# Nanobody mutations at the surface of a PilZ domain

The target is a bacterial PilZ domain-containing protein. The binder, a nanobody, sits against a group of its strands and a neighbouring loop.

Target sequence: MSENRKHARVGTLLRCWCEGENVTLYARIANLSEGGLFVRTSTPLAAGTRTQVRLTQQATDTQLQAQATVVWLRQEEQPAGRPPGMGLRFEALDADALTSLRRIISQQQTHP

Starting nanobody: QVQLVESGGGMVQPGGSLRLSCAASGFIESAYQMSWVRRAPGKGPEWVSSINSKGNKTLYADSVKGRFTISRDNAKNTLYLQMNSLKPEDTALYYCAKETLNDEVIRRDWGQGTQVTVSS

Here is the predicted structure of the unmutated complex.
Amino acid sequence: MSENRKHARVGTLLRCWCEGENVTLYARIANLSEGGLFVRTSTPLAAGTRTQVRLTQQATDTQLQAQATVVWLRQEEQPAGRPPGMGLRFEALDADALTSLRRIISQQQTHP
Amino acid sequence: QVQLVESGGGMVQPGGSLRLSCAASGFIESAYQMSWVRRAPGKGPEWVSSINSKGNKTLYADSVKGRFTISRDNAKNTLYLQMNSLKPEDTALYYCAKETLNDEVIRRDWGQGTQVTVSS
């Protein structure tokens, strides 16, 4: 299965909030792109779970609030030290959310 | 049953100080990294500060660095946040939380928190 590589993913030290019906997580993220992100957590949510993602980037005073769906997860049983967590796909973003997301991604590319 | 009870909030003028406390029951705080989180009116949660289990390593959000000091008294199973030089943007409900592996904060029940209001 080939991976979709149309969207650039950036490394980041940012954390995000994932708010669900019964649990809230605040965790480091990776692979942030216009299409989604990976949330590093030892307690990933089940695939198909919808969650509200909140990111705040202090350098630009930019906030993102978006709905996302868990599309895959990785448990700690992975070899080679891959961290556990979950991959999230953003649902439809309105124009303001997309603008904020692009600003966050742009800042991470210039100040990694 | 795990419960975290925050206290010490109140109303102060800009430039004022408050000291928040967090008492835990149902678990031993000294086994965990702990954090303070706040929710401003109409906003989502914001991480404020974290402290390791021994109490000798601390981290702060840029917005509070130099003004807030996190500490813990493991003998009393209590976490503290000393807040100095308070600003109106510090107005929020404040909560404490334990951290799990990989410095993540997980909380299933936010409870009532403690309200900090900074206004002239």
């Amino acid at each position: 299965m080939s991976e979709n590589r149309k969207h650039a993913r950036v490394g980041t030290l940012l954390r995000c909030w994932c708010e669900g019906e019964n649990v809230t997580l605040y965790a480091r993220i990776a692979n942030l792109s216009e299409g989604g992100l990976f949330v590093r957590t030892s307690t990933p949510l089940a695939a198909g779970t919808r969650t509200q993602v909140r990111l705040t980037q202090q350098a630009t005073d930019t906030q993102l609030q978006a709905q996302a769906t868990v599309v895959w997860l990785r448990q700690e049983e992975q070899p080679a030290g891959r961290p556990p967590g979950m991959g999230l796909r953003f649902e439809a973003l309105d124009a303001d959310a997309l603008t904020s997301l692009r600003r966050i991604i742009s800042q991470q590319q210039t100040h990694p | 049953q795990v419960q975290l009870v925050e206290s010490g909030g109140g109303m102060v003028q800009p430039g004022g100080s408050l000291r928040l406390s967090c008492a835990a029951s149902g678990f031993i705080e000294s086994a965990y990294q702990m954090s303070w989180v706040r929710r401003a009116p109409g906003k989502g949660p914001e991480w404020v500060s974290s402290i390791n289990s021994k109490g000798n390593k601390t981290l702060y959000a840029d917005s509070v660095k130099g003004r807030f000091t996190i500490s813990r008294d493991n003998a009393k199973n209590t976490l503290y946040l000393q807040m100095n030089s308070l600003k109106p943007e510090d107005t929020a409900l404040y909560y404490c939380a334990k951290e799990t592996l990989n410095d993540e904060v997980i909380r299933r029940d936010w409870g009532q928190g403690t309200q900090v209001t900074v206004s002239s």

Numbering is sequential along each chain and follows no antibody scheme. All structures and binding effects here are computed, not measured.

At the start, the nanobody's third hypervariable loop, CDR3, pairs backbone to backbone with target Thr24 and Tyr26 and reaches the target loop from Thr41 to Thr43. The nanobody framework packs against target Trp17, Thr24 and Tyr26 and forms a salt bridge with target Glu19. Every mutation is in the binder, and each mutant is compared with the parent sequence, the best design up to that point.

## Glu104 to Tyr

Q: Is Glu104 to Tyr expected to enhance or reduce affinity?

A: It is expected to do neither, and the parent sequence stays. In CDR3, Glu104 rests against target Ala27 and Thr41 and hydrogen bonds to Thr41 and Ser42. Tyrosine only grazes target Arg15 and Tyr26. The pose shifts, binder Trp47 and Val105 lose their hold on target Tyr26, and binder Arg107 meets target Val23. The contacts do not explain why these losses cost so little.

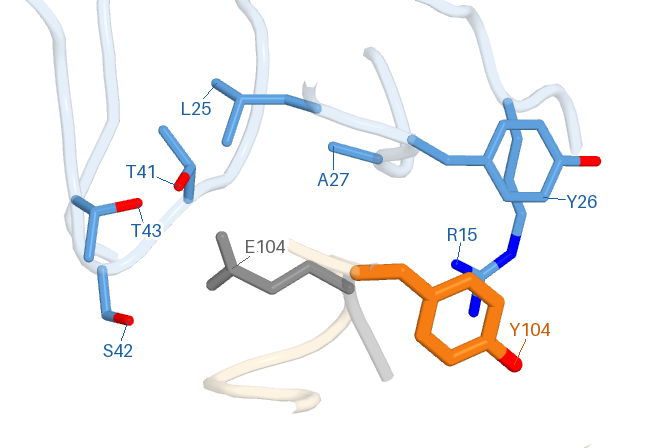
Glu104 to Tyr, with the old side chain gray, the new one orange, and target residues including Tyr26, Thr41 and Ser42 blue. Only one of the repeated predictions is pictured each time, with dashes for its possible hydrogen bonds; a bond that most other predictions lack is treated as absent in the text.

## Val105 to Tyr

Q: Is the Val105 to Tyr mutant predicted to bind worse than the parent sequence?

A: Yes, it is predicted to be worse. Val105, in CDR3, lies against target Tyr26, and their backbones share a hydrogen bond. The mutant cannot be placed reliably on the target, so the cause is uncertain.

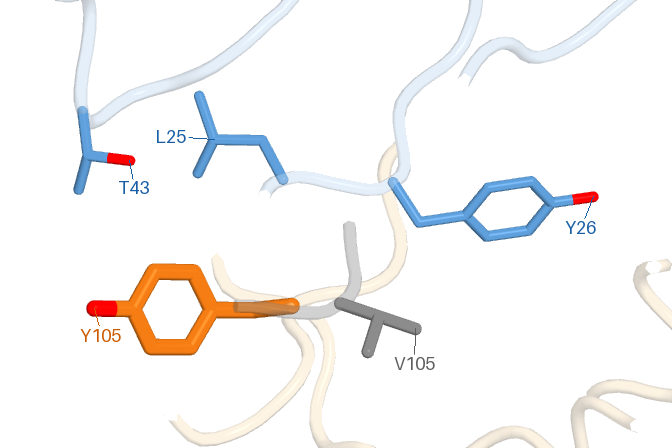
Val105 to Tyr, with target Leu25, Tyr26 and Thr43.

## Thr100 to Asn

Q: Is modelled binding preserved, improved or reduced after Thr100 to Asn?

A: It is preserved in the model, and the mutation is not kept. Both small polar residues only brush target Ser42, suggesting that this CDR3 position contributes little. Binder Trp110 loses its packing against target Trp17 without evident cost.

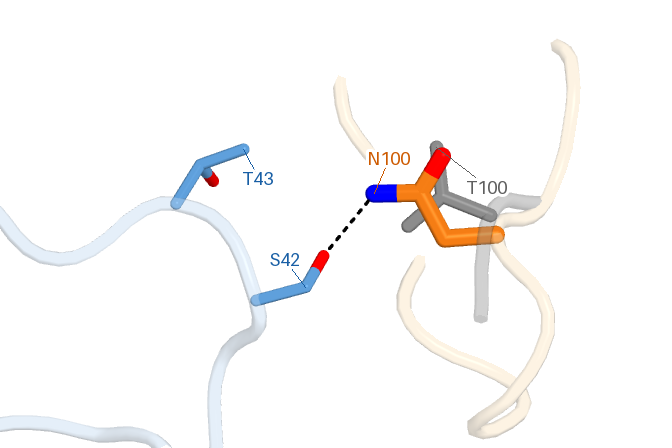
Thr100 to Asn, with target Ser42 and Thr43.

## Val105 to Pro

Q: Can the Val105 to Pro mutant be expected to out-bind the parent sequence?

A: No, it is predicted to fall far short, with no dependable binding position. Proline lacks an amide hydrogen and restricts the backbone, so it probably disrupts the pairing that valine makes with target Tyr26.

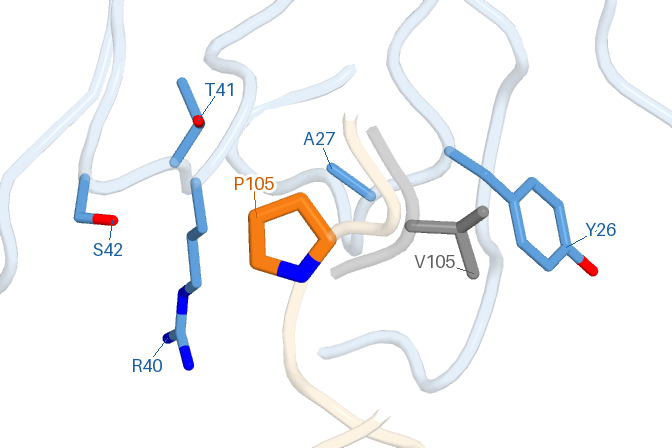
Val105 to Pro, with target Tyr26, Ala27 and Thr41.

## Asp103 to Pro

Q: Is Asp103 to Pro expected to raise or lower affinity?

A: It is expected to lower it. Asp103, in CDR3, only skims target Arg15, Tyr26 and Arg28, yet the mutant's placement becomes uncertain. With so little direct contact to lose, a distorted loop is a plausible cause.

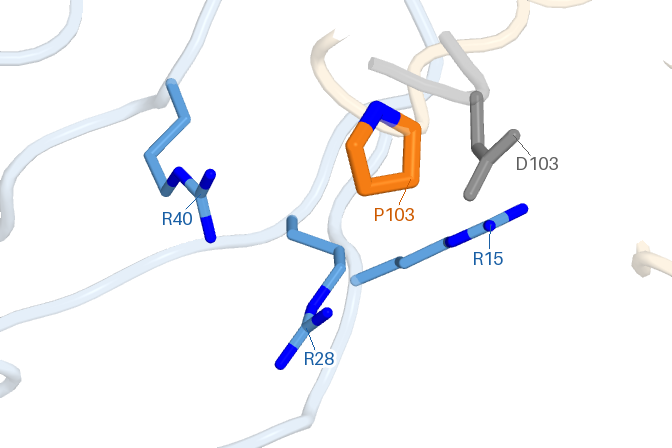
Asp103 to Pro, with target Arg15, Arg28 and Arg40.

## Asp103 to Phe

Q: Is the Asp103 to Phe mutant a poorer predicted binder than the parent sequence?

A: No, it is computed to be equivalent, and aspartate stays. In place of glancing contacts, phenylalanine leans on target Arg28 and makes a backbone hydrogen bond to target Arg15. These gains may be offset by the loss of a negative charge near two arginines.

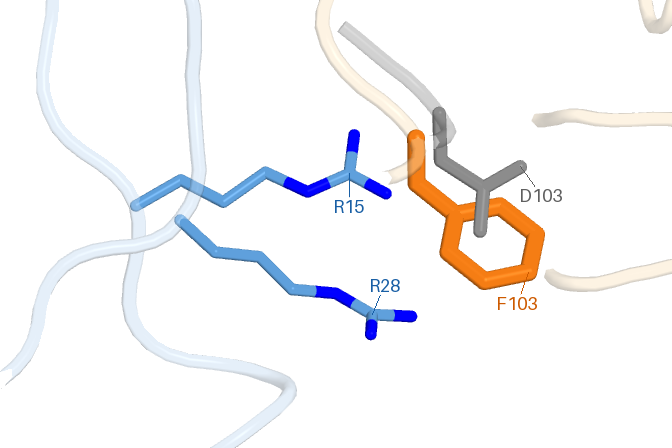
Asp103 to Phe, with target Arg15 and Arg28.

## Asp103 to Tyr

Q: Does Asp103 to Tyr preserve, improve or reduce predicted binding?

A: Predicted binding is preserved, and the parent sequence stands. Although the pose shifts, tyrosine makes only faint contact with target Arg15, Tyr26 and Arg28, just as aspartate does.

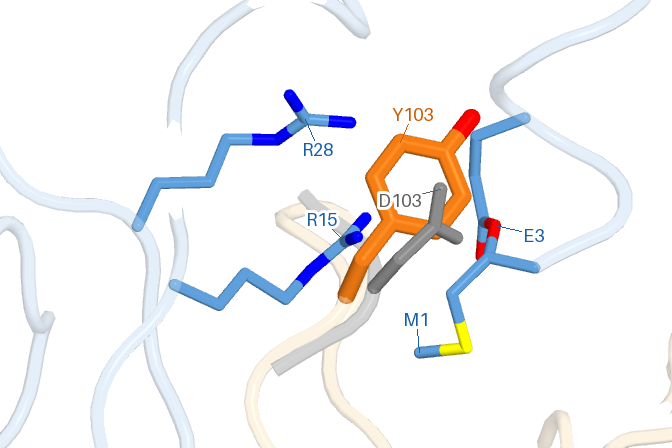
Asp103 to Tyr, with the old binder laid onto the new pose and target Met1, Glu3, Arg15 and Arg28 drawn.

## Leu101 to His

Q: Can the Leu101 to His mutant out-bind the parent sequence in the model?

A: No, the predictions tie, so leucine stays. Neither residue keeps a steady contact with the target, which probably explains this CDR3 position's tolerance. A new contact between binder Asp62 and target Gln58 brings no clear benefit.

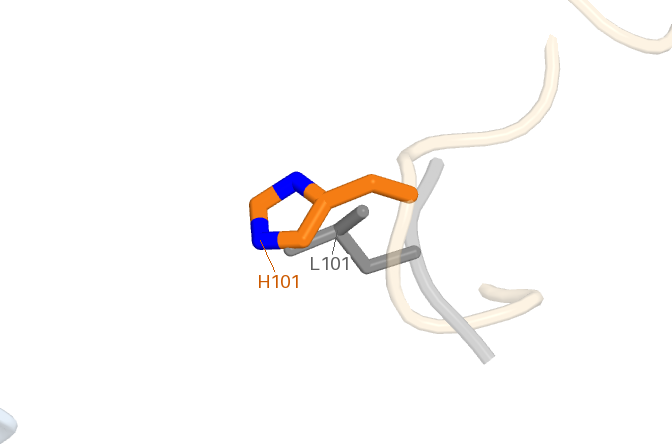
Leu101 to His, with the old binder laid onto the new pose and no target residue near enough to draw.

## Arg108 to Tyr

Q: Is Arg108 to Tyr expected to strengthen or weaken binding?

A: It is expected to weaken it greatly. Arg108, in CDR3, rests on target Val23, whereas the mutant has no trustworthy pose. A rigid ring may fit poorly where a flexible, charged chain lies, but that contact alone hardly explains so large a loss.

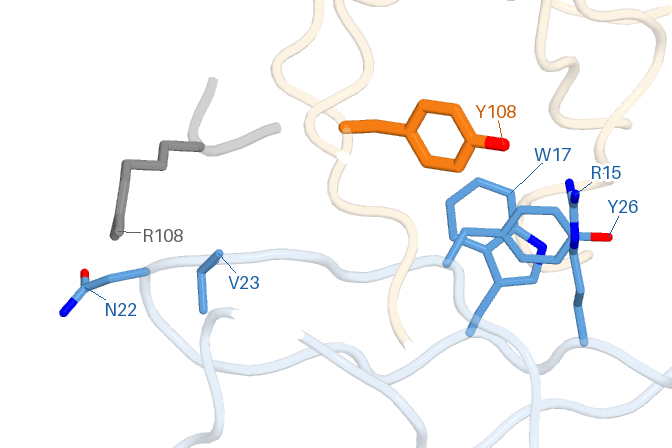
Arg108 to Tyr, laid onto the earlier design's pose, with target Trp17, Asn22 and Val23.

## Asp103 to Met

Q: Is the Asp103 to Met mutant predicted to bind less well than the parent sequence?

A: No, it is predicted to be equivalent, and it is not carried forward. Methionine packs against target Arg15 and hydrogen bonds to it through the binder backbone. As with phenylalanine, closer contact from an uncharged residue yields no net gain.

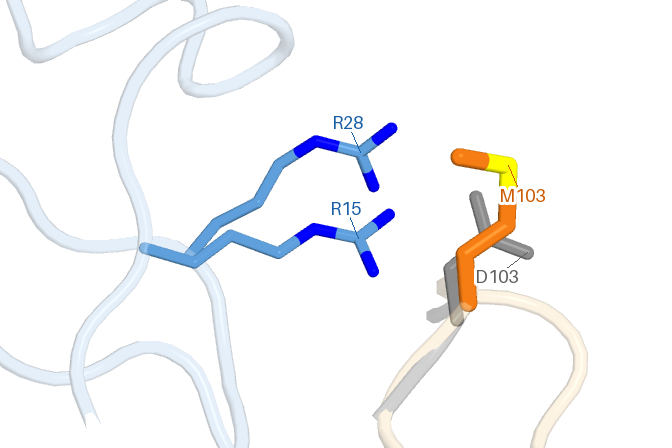
Asp103 to Met, with target Arg15 and Arg28.

## Ile106 to Gly

Q: Is computed binding preserved, improved or reduced following Ile106 to Gly?

A: Computed binding is sharply reduced, and no reliable pose emerges. Ile106 nestles against target Leu25 and Thr43, between the CDR3 residues that pair with the target backbone. Glycine removes the side chain and adds flexibility, probably loosening this stretch.

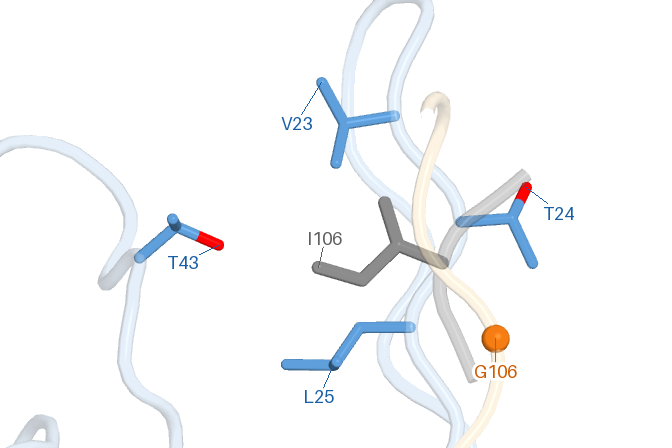
Ile106 to Gly, with target Thr24, Leu25 and Thr43.

## Val105 to Phe

Q: Can the Val105 to Phe mutant be expected to out-bind the parent sequence?

A: Yes, by a large predicted margin, and it becomes the parent sequence. Phenylalanine keeps valine's backbone hydrogen bond and packing with target Tyr26 and also reaches target Arg15. An aromatic ring suits both neighbours, since it can lie against another ring or an arginine's flat, charged end. Tyrosine's poorer result suggests that its extra hydroxyl is hard to accommodate.

Elsewhere, binder Pro45 gains a backbone hydrogen bond to target Arg54, while binder Asp62 and Asn102 meet target Gln58 and Pro84, respectively. Packing is lost between binder Ile106, Arg108 and Trp110 and their respective target partners Leu25, Val23 and Thr24.

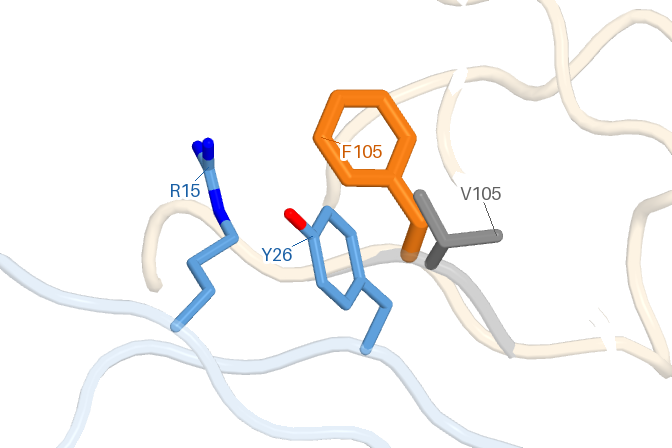
Val105 to Phe, with target Arg15 and Tyr26.

## Asp103 to Gln

Q: Is Asp103 to Gln expected to enhance or reduce affinity?

A: It is expected to reduce it. In the new parent sequence, Asp103 forms salt bridges with target Arg15 and Arg28. Glutamine keeps the backbone hydrogen bond to Arg15 and packs against it, but loses both bridges, a likely reason for the decline. Binder Asn102, Phe105 and Arg107 also lose packing with target Pro84, Arg15 and Thr24, respectively.

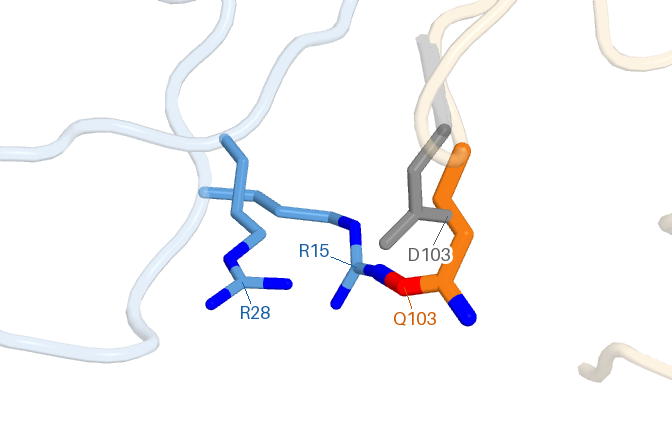
Asp103 to Gln, with target Arg15 and Arg28.

## Asp103 to Pro, alongside Phe105

Q: Is the Asp103 to Pro mutant predicted to bind worse than the new parent sequence?

A: Yes, it is predicted to be far worse and cannot be placed with confidence. Proline cannot replace aspartate's salt bridges to target Arg15 and Arg28, and that loss probably adds to any strain in the loop.

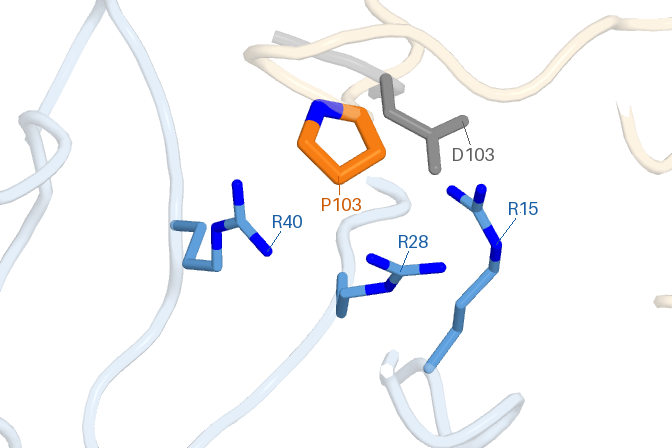
Asp103 to Pro, with target Arg15, Arg28 and Arg40.

## Asp103 to Glu

Q: Does Asp103 to Glu preserve, improve or reduce modelled binding?

A: Modelled binding is preserved, and aspartate stays. Glutamate retains the salt bridge to target Arg28 and the backbone hydrogen bond to target Arg15, while binder Glu99 takes over the bridge to Arg15. Set beside the similarly sized glutamine, this suggests that negative charge is what matters here.

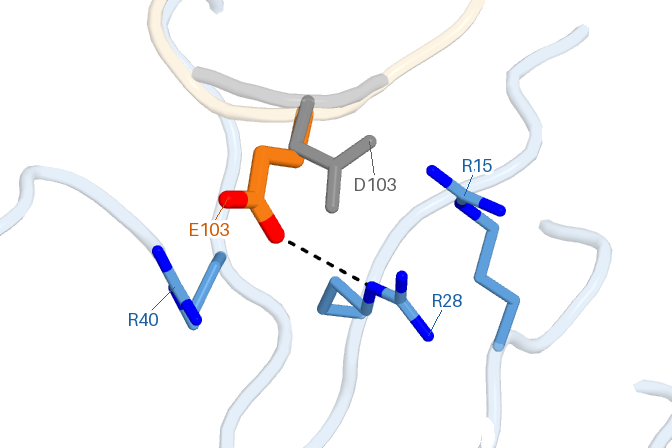
Asp103 to Glu, with target Arg15, Arg28 and Arg40.

## Ile106 to Trp

Q: Can the Ile106 to Trp mutant out-bind the parent sequence in the model?

A: No, its predicted binding falls far short, and its pose is unresolved. Ile106 now lies against target Thr43, where tryptophan may be too bulky. Together with the glycine result, this points to a need for a medium-sized side chain.

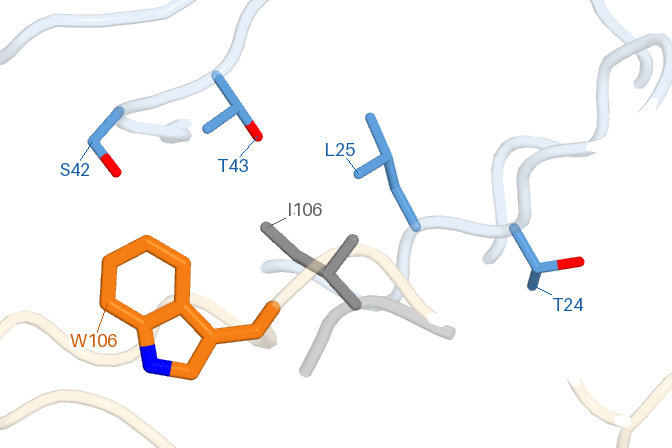
Ile106 to Trp, with target Leu25, Ser42 and Thr43.

## Asn102 to Tyr

Q: Is Asn102 to Tyr expected to raise or lower affinity?

A: It is expected to raise it, and the mutation is kept. At this CDR3 position asparagine contacts target Pro84, while tyrosine spans both Pro84 and target Ser42. Aromatic rings sit well against proline, so broader packing may explain the gain. Binder Tyr60 also gains a backbone hydrogen bond to target Gln58, as binder Pro45 loses one to target Trp17.

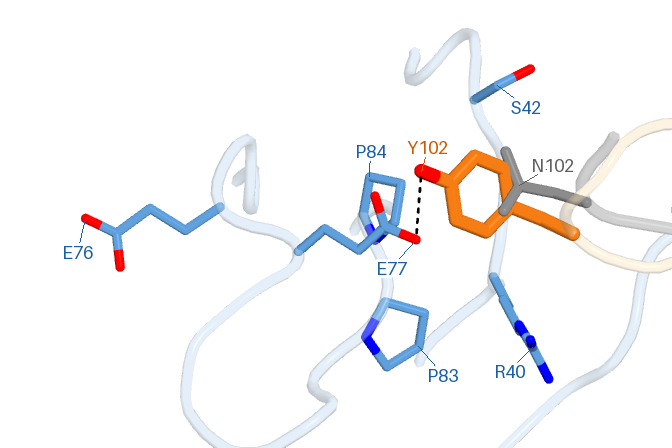
Asn102 to Tyr, with target Ser42, Pro83 and Pro84.

## Val105 to Phe with Asn102 to Tyr

The best design overall carries these two mutations and is predicted to bind far better than the start. Its interface is modelled with moderate confidence.

Final nanobody: QVQLVESGGGMVQPGGSLRLSCAASGFIESAYQMSWVRRAPGKGPEWVSSINSKGNKTLYADSVKGRFTISRDNAKNTLYLQMNSLKPEDTALYYCAKETLYDEFIRRDWGQGTQVTVSS

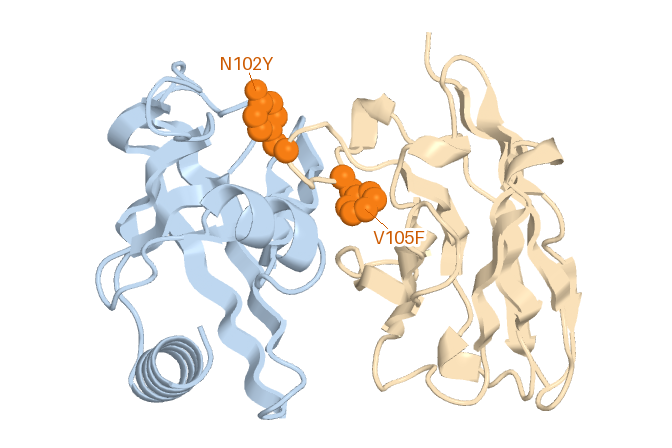
The final complex, with the target pale blue, the binder pale orange, and the changed side chains, Tyr102 and Phe105, as orange spheres.

## What this target wants from a binder

The predictions favor a CDR3 whose backbone at positions 105 and 107 pairs with target Tyr26 and Thr24. Around that pairing they favor phenylalanine at 105 against target Arg15 and Tyr26, tyrosine at 102 against target Ser42 and Pro84, and, once Phe105 is present, an acidic residue at 103 facing target Arg15 and Arg28. Binder Glu104 hydrogen bonds to target Thr41 and Ser42, although tyrosine ties with it in the starting design. Binder positions 100 and 101 tolerate the mutations tried.

The framework supplies the rest: Val37, Pro45 and Trp110 cover target Trp17, Trp47 meets target Tyr26, Arg39 pairs with target Glu19, and Tyr60 and Asp62 reach target Gln58. No mutant tests these positions.

In the binder, the predictions disfavor proline at 103 or 105, tyrosine at 105 or 108, glutamine at 103 alongside Phe105, and either a tiny or a very bulky replacement for Ile106.